Interface mutations in a nanobody designed against a Flavobacterium DUF1508 protein

The target is a DUF1508 domain-containing protein from Flavobacterium. The site spans an acid-rich helix bearing a phenylalanine, together with neighbouring loops and strands. Structures and binding outcomes here all come from computation, and none from experiment.

Target sequence: MFYKLFILGVFSIYRSKDGQYRFCFNSRKGKPLFTSSKFELRFECEDAVRVLQEAVGLLTFETTKNSDGSVTLVCQFATFLVKSRKFTTAFRQQKAVDELKRTAAKAEILDFSSALDVFPD

Starting nanobody sequence: QVQLVESGGGLVQAGGSLRLSCAASGFPISLGNMYWYRQAPGKEREWVAAILGIGGRIRYADSVKGRFTISRDNAKNTVYLQMNSLKPEDTAVYYCNVKFLSSSYELEEYWGQGTQVTVSA

A model of the two together, with the target as the first chain:
Amino acid sequence: MFYKLFILGVFSIYRSKDGQYRFCFNSRKGKPLFTSSKFELRFECEDAVRVLQEAVGLLTFETTKNSDGSVTLVCQFATFLVKSRKFTTAFRQQKAVDELKRTAAKAEILDFSSALDVFPD
Amino acid sequence: QVQLVESGGGLVQAGGSLRLSCAASGFPISLGNMYWYRQAPGKEREWVAAILGIGGRIRYADSVKGRFTISRDNAKNTVYLQMNSLKPEDTAVYYCNVKFLSSSYELEEYWGQGTQVTVSA
């Protein structure tokens, strides 16, 4: 038990109401920092997490300014993308990017999608 | 423009083997998720096998695991499905499918015309 007191960020896989899958990268405090585009099949979503983990040293982000003055970061891959939460300061933005780059490669994957396997559409 | 063309279907006795090919043009297959689906008469189309993105991670439906093998040749831009120990319940039209994210963040999906596989008792 004690050897797991310092939990890295985690990936969460879940189903949306339309039956499609997403993953989210959460901070150590459970805050969702980056959310993926949708996947039709659960294993596509899991593979996308692995792709991100393998590419962590090469991630590039495109900044989108929101109407309220906040920014959202986008990182595009060949088959999916991830978007950050909204940030109002450059400091918090950089902390989220740093946490992803520092911890994502070894982050655990928590699968919350199996409880929803029978949802329609 | 992306085009997928399946070949290699036919009539085979139970216990036999067939090799399907899916030749792609207009898109490098290493950048997309490549799939085989099948549809028997009166049934919904079902996923059979996948080879995913640059990493090439492979997945199979439980009904074909151990009997079917998906592979790809990136230089020939072609995906294969080796089908061994065929059963009458494998009788279906087999479809090749690709999914990828466009530069405008749209999910692109393309299907081939299908190739008939018939397994006689």

Residues are numbered sequentially along each chain, without an antibody scheme. At the start, the nanobody's CDR1, CDR2 and adjoining framework meet the target helix around F43, E44 and D47, while CDR3 reaches the target segment from V74 to L81. Each candidate mutates the working design, meaning the best nanobody so far, and its mutations are discarded unless stated otherwise.

1. The candidate combines L52->V in CDR2 with L101->I and S102->D in CDR3. L52 rests against target F43 and D47. L101 contacts target Q76, T79, F80 and L81 and pairs backbones with A78, while S102 has a backbone hydrogen bond to target Q76. By the model, the candidate is far less likely to bind. It cannot be placed reliably on the target, so no contacts are available to explain the loss.

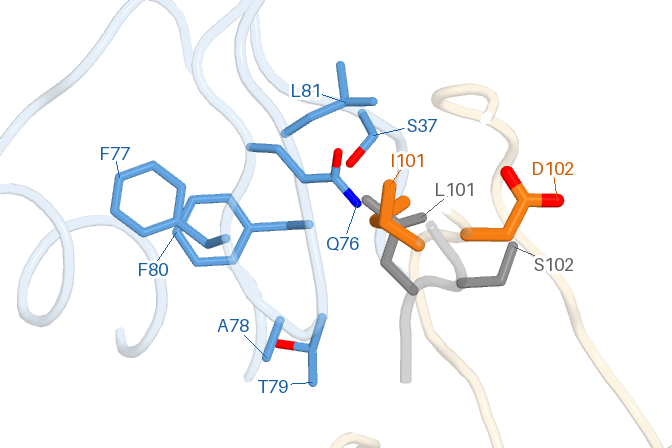
Nanobody L101->I and S102->D near target Q76 to L81, with old side chains in gray, new ones in orange and target residues in blue. These views use one predicted model apiece and draw its polar contacts as dashes; the text goes by what most predictions agree on, which may be fewer bonds.

2. Y35->D replaces a CDR1 tyrosine that lies against target L41, F43 and E44 and hydrogen-bonds to E44. Binding is less likely in the model. The aspartate loses these contacts and puts a negative charge near target E44, so lost packing and repulsion probably both contribute.

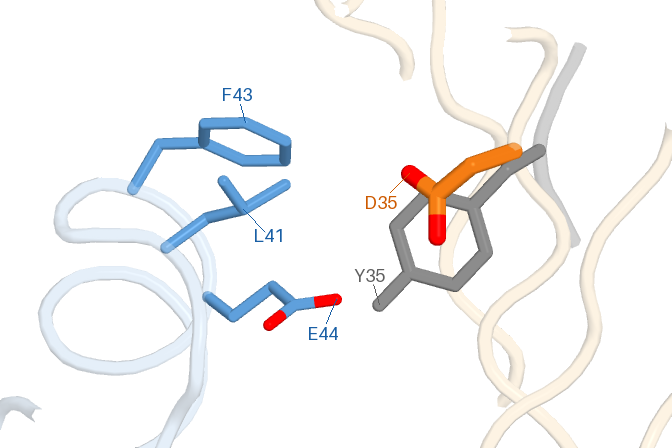
Nanobody Y35->D with target L41, F43 and E44.

3. N33->Q lengthens a CDR1 amide that sits against target T79. The model rates this candidate less likely to bind. Q33 keeps the contact and adds a hydrogen bond to T79, but nanobody S102 loses its bond to target Q76. The longer side chain may disturb how CDR3 is seated.

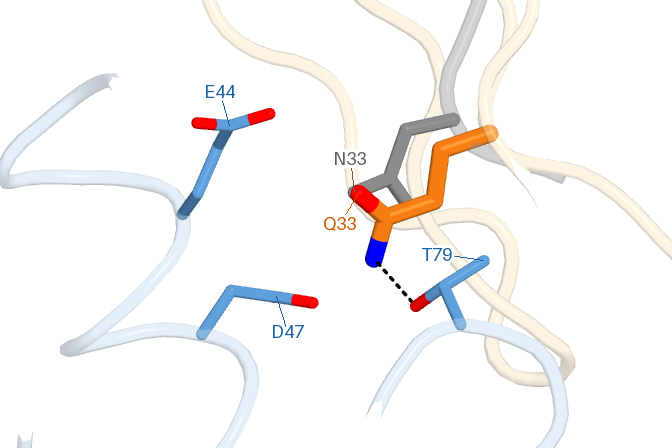
Nanobody N33->Q with target E44, D47 and T79.

4. L31->P, L101->K and Y105->I come together. L31 in CDR1 grazes target A78 and T79, and L101 lies on the same loop. Y105 in CDR3 covers target V74, Q76 and L81 and hydrogen-bonds to E62. The result is predicted to be less likely to bind. P31 changes little, K101 loses target Q76 and L81, and I105 only skims L81. Poorer coverage of the strands is a plausible cause.

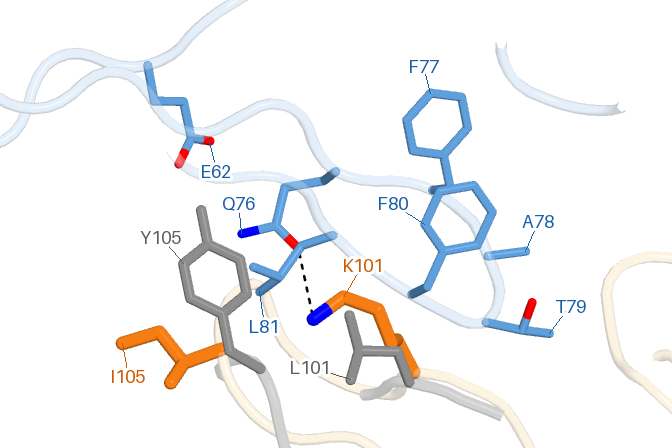
Nanobody L101->K and Y105->I with target E62 and Q76 to L81.

5. Y105->W enlarges the ring that covers target V74, Q76 and L81 and removes the hydroxyl bonded to E62. This candidate is more likely to bind, by the model, and becomes the working design. W105 keeps the packing, leans on target E62 and hydrogen-bonds to Q76. The broader indole probably covers the strand surface better while still offering a hydrogen-bond donor.

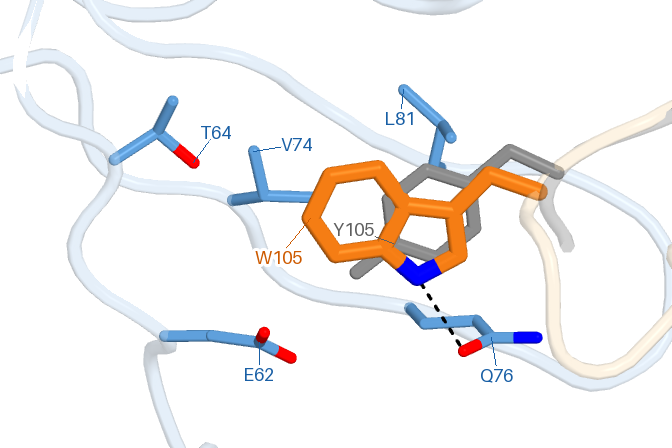
Nanobody Y105->W with target E62, T64, V74, Q76 and L81.

6. G32->T in CDR1 joins F100->I and S103->N in CDR3. The original residues only brush the target: G32 at T79, F100 at A78 and T79, and S103 at Q76. The model finds binding less likely. I100 and N103 make no lasting contact, nanobody N33 leaves target T79, and nanobody L101 loses its backbone bond to target A78. These peripheral positions may help to place their neighbours.

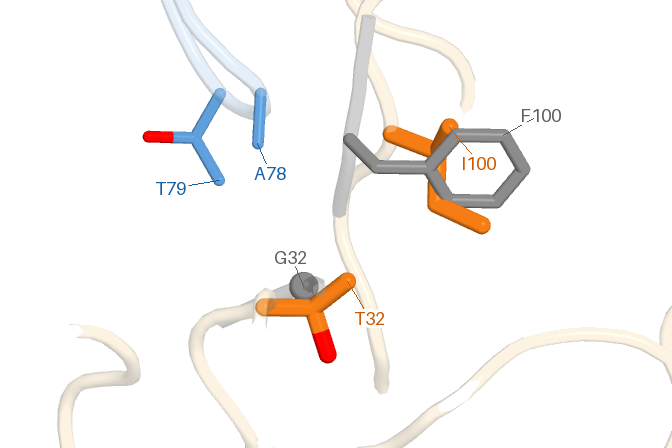
Nanobody F100->I and G32->T beside target A78 and T79.

7. The mutations are R57->M, L101->N and E109->R. R57 in CDR2 forms salt bridges with target D47 and E54, L101 contacts target T79, F80 and L81, and E109 in CDR3 sits near the like-charged target E40. Binding becomes far less likely, according to the model. R109 gains a salt bridge with E40, but M57 cannot pair with the helix acids, and N101 trades its hydrophobic contacts for target Q76, F77 and A78. These losses appear to outweigh the new charge pair.

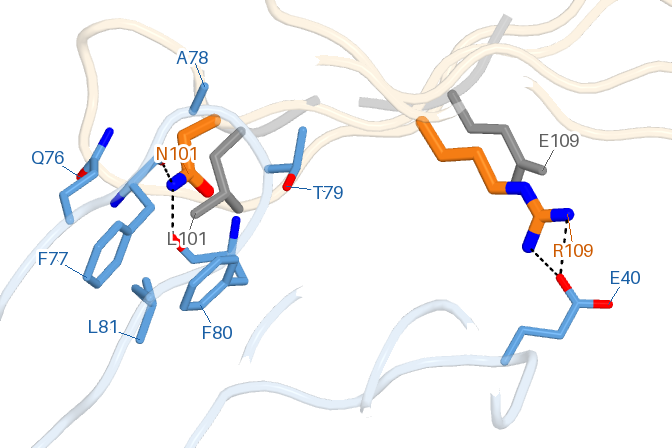
Nanobody L101->N and E109->R with target E40 and Q76 to L81.

8. G55->R adds a long, positive side chain at a CDR2 position that has no persistent target contact. By the model, the candidate is about as likely to bind as the working design, which is kept. R55 forms a salt bridge with target E54, while nanobody R57 loses its packing against target D47. Since R57 already pairs with E54, a second arginine may be redundant.

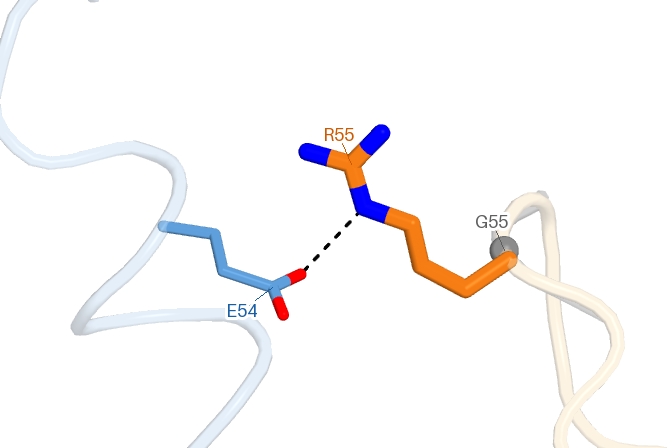
Nanobody G55->R with target E54.

9. F100->L, L101->V and W105->Y all alter CDR3. F100 skims target A78 and T79, L101 contacts target T79 to L81, and W105 covers target E62, V74, Q76 and L81. The combination is computed to be less likely to bind. L100 stays peripheral and V101 keeps the loop contacts, but Y105 lacks those with V74 and L81. Given candidate 5, the return to tyrosine probably accounts for some of the decline.

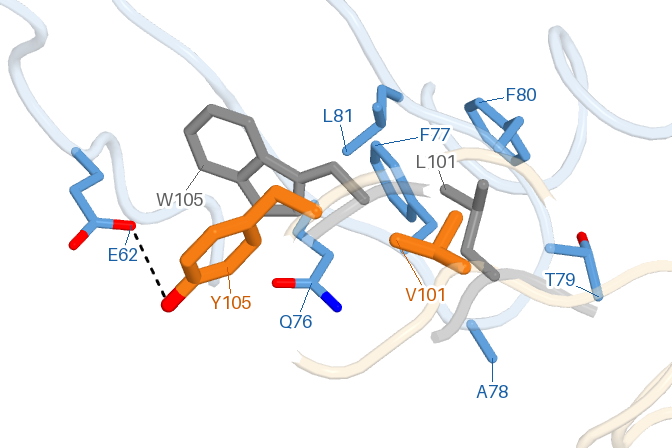
Nanobody L101->V and W105->Y with target E62 and Q76 to L81.

10. S102->V puts a branched, nonpolar residue in place of the serine that has a backbone hydrogen bond to target Q76. The model judges it less likely to bind. That bond disappears, and nanobody W105 also lets go of Q76 while gaining target K83. Valine may favor a loop shape that fits poorly around Q76.

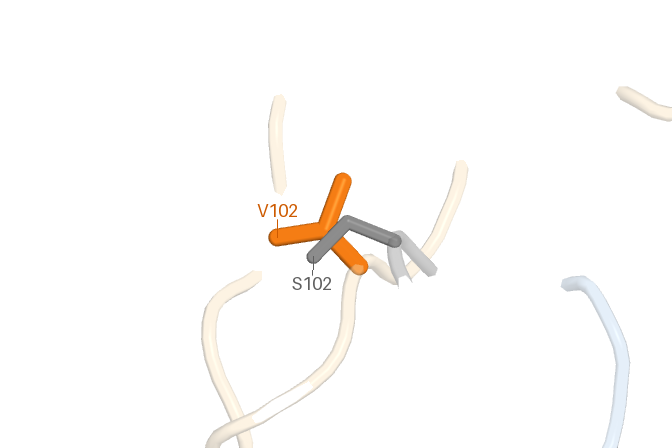
Nanobody S102->V, with no target residue near enough to be drawn.

11. N33->D exchanges the amide resting on target T79 for an acid of similar size. This candidate is far less likely to bind, by the model. D33 still touches T79 and even hydrogen-bonds to it, but its charge lies close to target E44. With shape nearly unchanged, repulsion is the likeliest explanation.

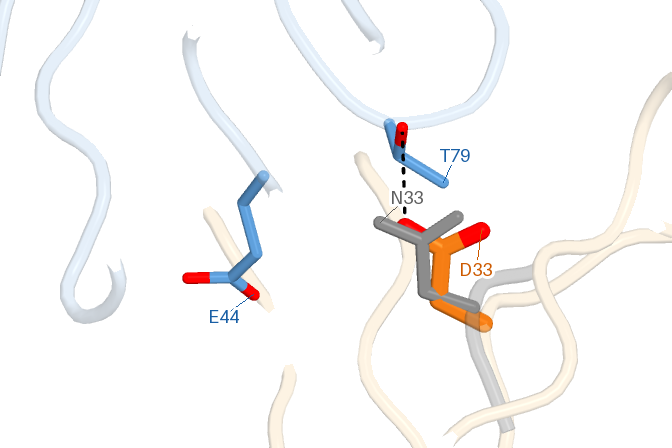
Nanobody N33->D with target E44 and T79.

12. R57->S, S102->D and W105->F change the arginine paired with target D47 and E54, the serine bonded to target Q76, and the tryptophan over the strands. Modelled binding is far less likely. S57 offers a hydrogen bond to D47 in place of the salt bridges, D102 keeps the backbone bond, and F105 loses target E62 and the hydrogen bond to Q76. A more negative nanobody and a smaller ring could each be responsible.

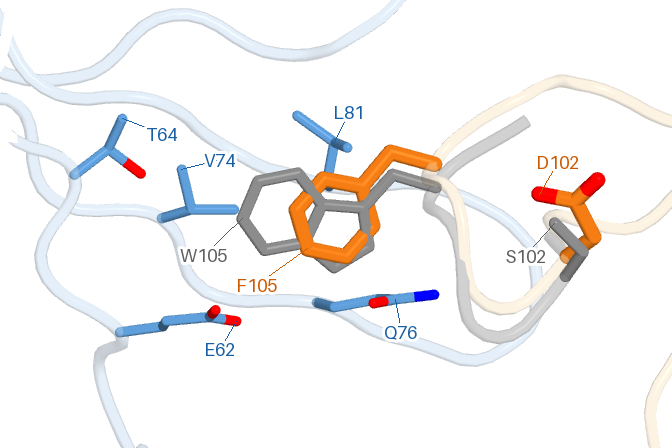
Nanobody W105->F and S102->D with target E62, T64, V74, Q76 and L81.

13. N33->R, L101->F and S103->G are made together. N33 touches target T79, L101 contacts target T79 to L81, and S103 grazes target Q76. The model makes this candidate far less likely to bind. R33 gains a salt bridge with target E44, but F101 lacks the backbone bond to target A78, G103 has no stable contact, and nanobody Y35 and R57 lose packing against the helix. The bulkier residues may shift the whole interface.

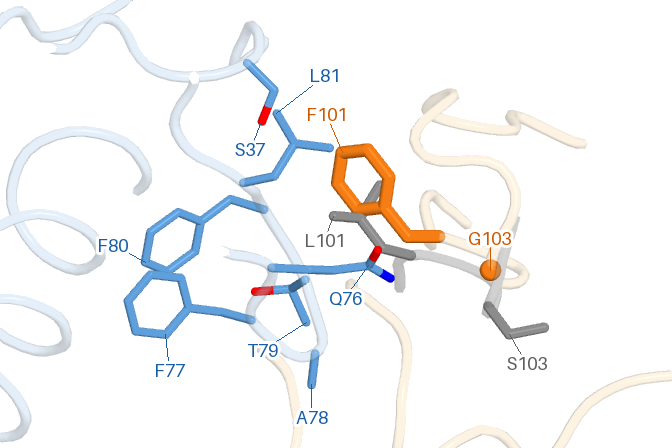
Nanobody L101->F and S103->G with target S37 and Q76 to L81.

14. The candidate carries G32->Y, L52->E and R57->Y. G32 lightly touches target T79, L52 rests on target F43 and D47, and R57 pairs with target D47 and E54. It is far less likely to bind, by the model. No dependable arrangement of the complex emerges, so contacts cannot explain the result. Adding an acid beside D47 while removing its positive partner is one possible cause.

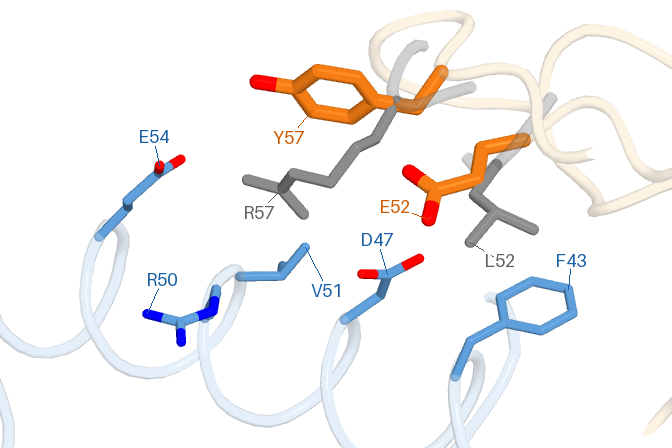
Nanobody R57->Y and L52->E with target F43, D47, R50, V51 and E54.

15. G55->R, R57->T and L101->V are combined. G55 has no lasting contact, R57 pairs with target D47 and E54, and L101 contacts target T79 to L81. The model finds this candidate more likely to bind, and it becomes the working design. R55 takes over the salt bridges and lies along target R50 and V51, while T57 hydrogen-bonds to target D47. V101 keeps its backbone bond and adds packing against target Q76 and A78. Because G55->R alone changed little, the shorter residue at 57 may give R55 access to D47, although the share of each mutation is unresolved.

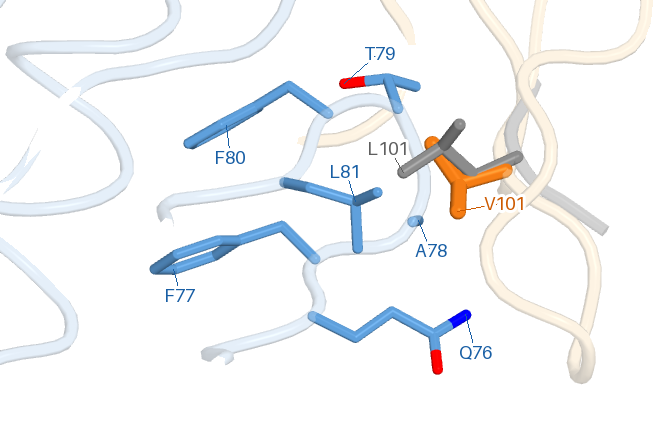
Nanobody L101->V with target Q76 to L81.

16. F100->S removes a CDR3 ring that only grazes target A78 and T79. By the model, binding is far less likely. S100 still brushes A78, and nanobody S102 loses its bond to target Q76. These changes hardly explain so large a drop. The phenylalanine may support the shape of CDR3, which would also fit candidates 6 and 9.

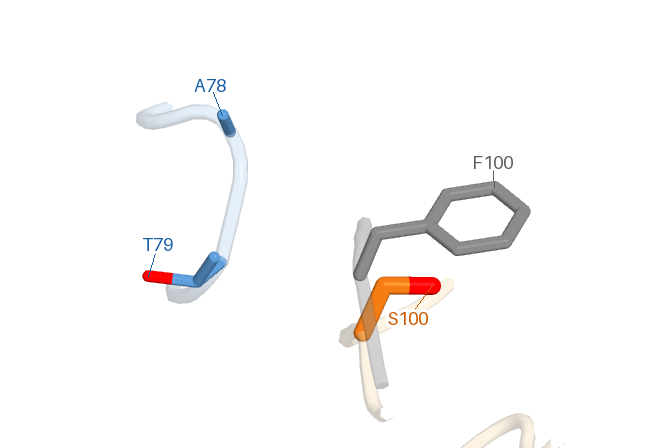
Nanobody F100->S beside target A78 and T79.

The best design overall is candidate 15, which carries G55->R, R57->T, L101->V and Y105->W. By the model, it is far more likely to bind than the starting nanobody, with moderate confidence in the predicted interface.

Final nanobody sequence: QVQLVESGGGLVQAGGSLRLSCAASGFPISLGNMYWYRQAPGKEREWVAAILGIRGTIRYADSVKGRFTISRDNAKNTVYLQMNSLKPEDTAVYYCNVKFVSSSWELEEYWGQGTQVTVSA

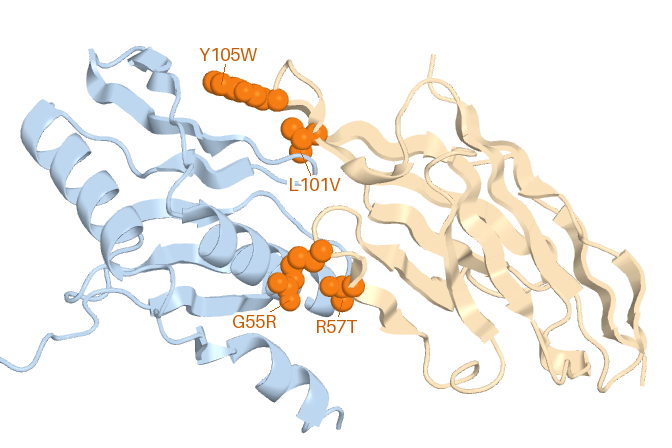
The final complex, with the target in pale blue, the nanobody in pale orange and side chains that differ from the start as orange spheres.

Along the target's acidic face, the predictions favor well-placed positive charges and hydrogen-bond donors. Nanobody R55, accompanied by a short polar T57, meets target D47 and E54, nanobody K99 pairs with target E40 and E44, and nanobody Y35 bonds to E44. Target F43 is surrounded by nanobody W47, A50, L52 and R59, though none of these is tested alone.

On the target's loop and strands, the predictions favor a compact aliphatic residue at nanobody position 101 that preserves the backbone bond to target A78, serine at 102, and tryptophan at 105 over target V74, Q76 and L81. They also favor keeping the nanobody's small, neutral N33 and its aromatic F100, despite the ring's slight contact. They disfavor acids at nanobody positions 33 and 35, valine at 102 and, on the weaker evidence of combined mutations, bulky or polar residues at 101 and leaving target D47 and E54 without a positive partner.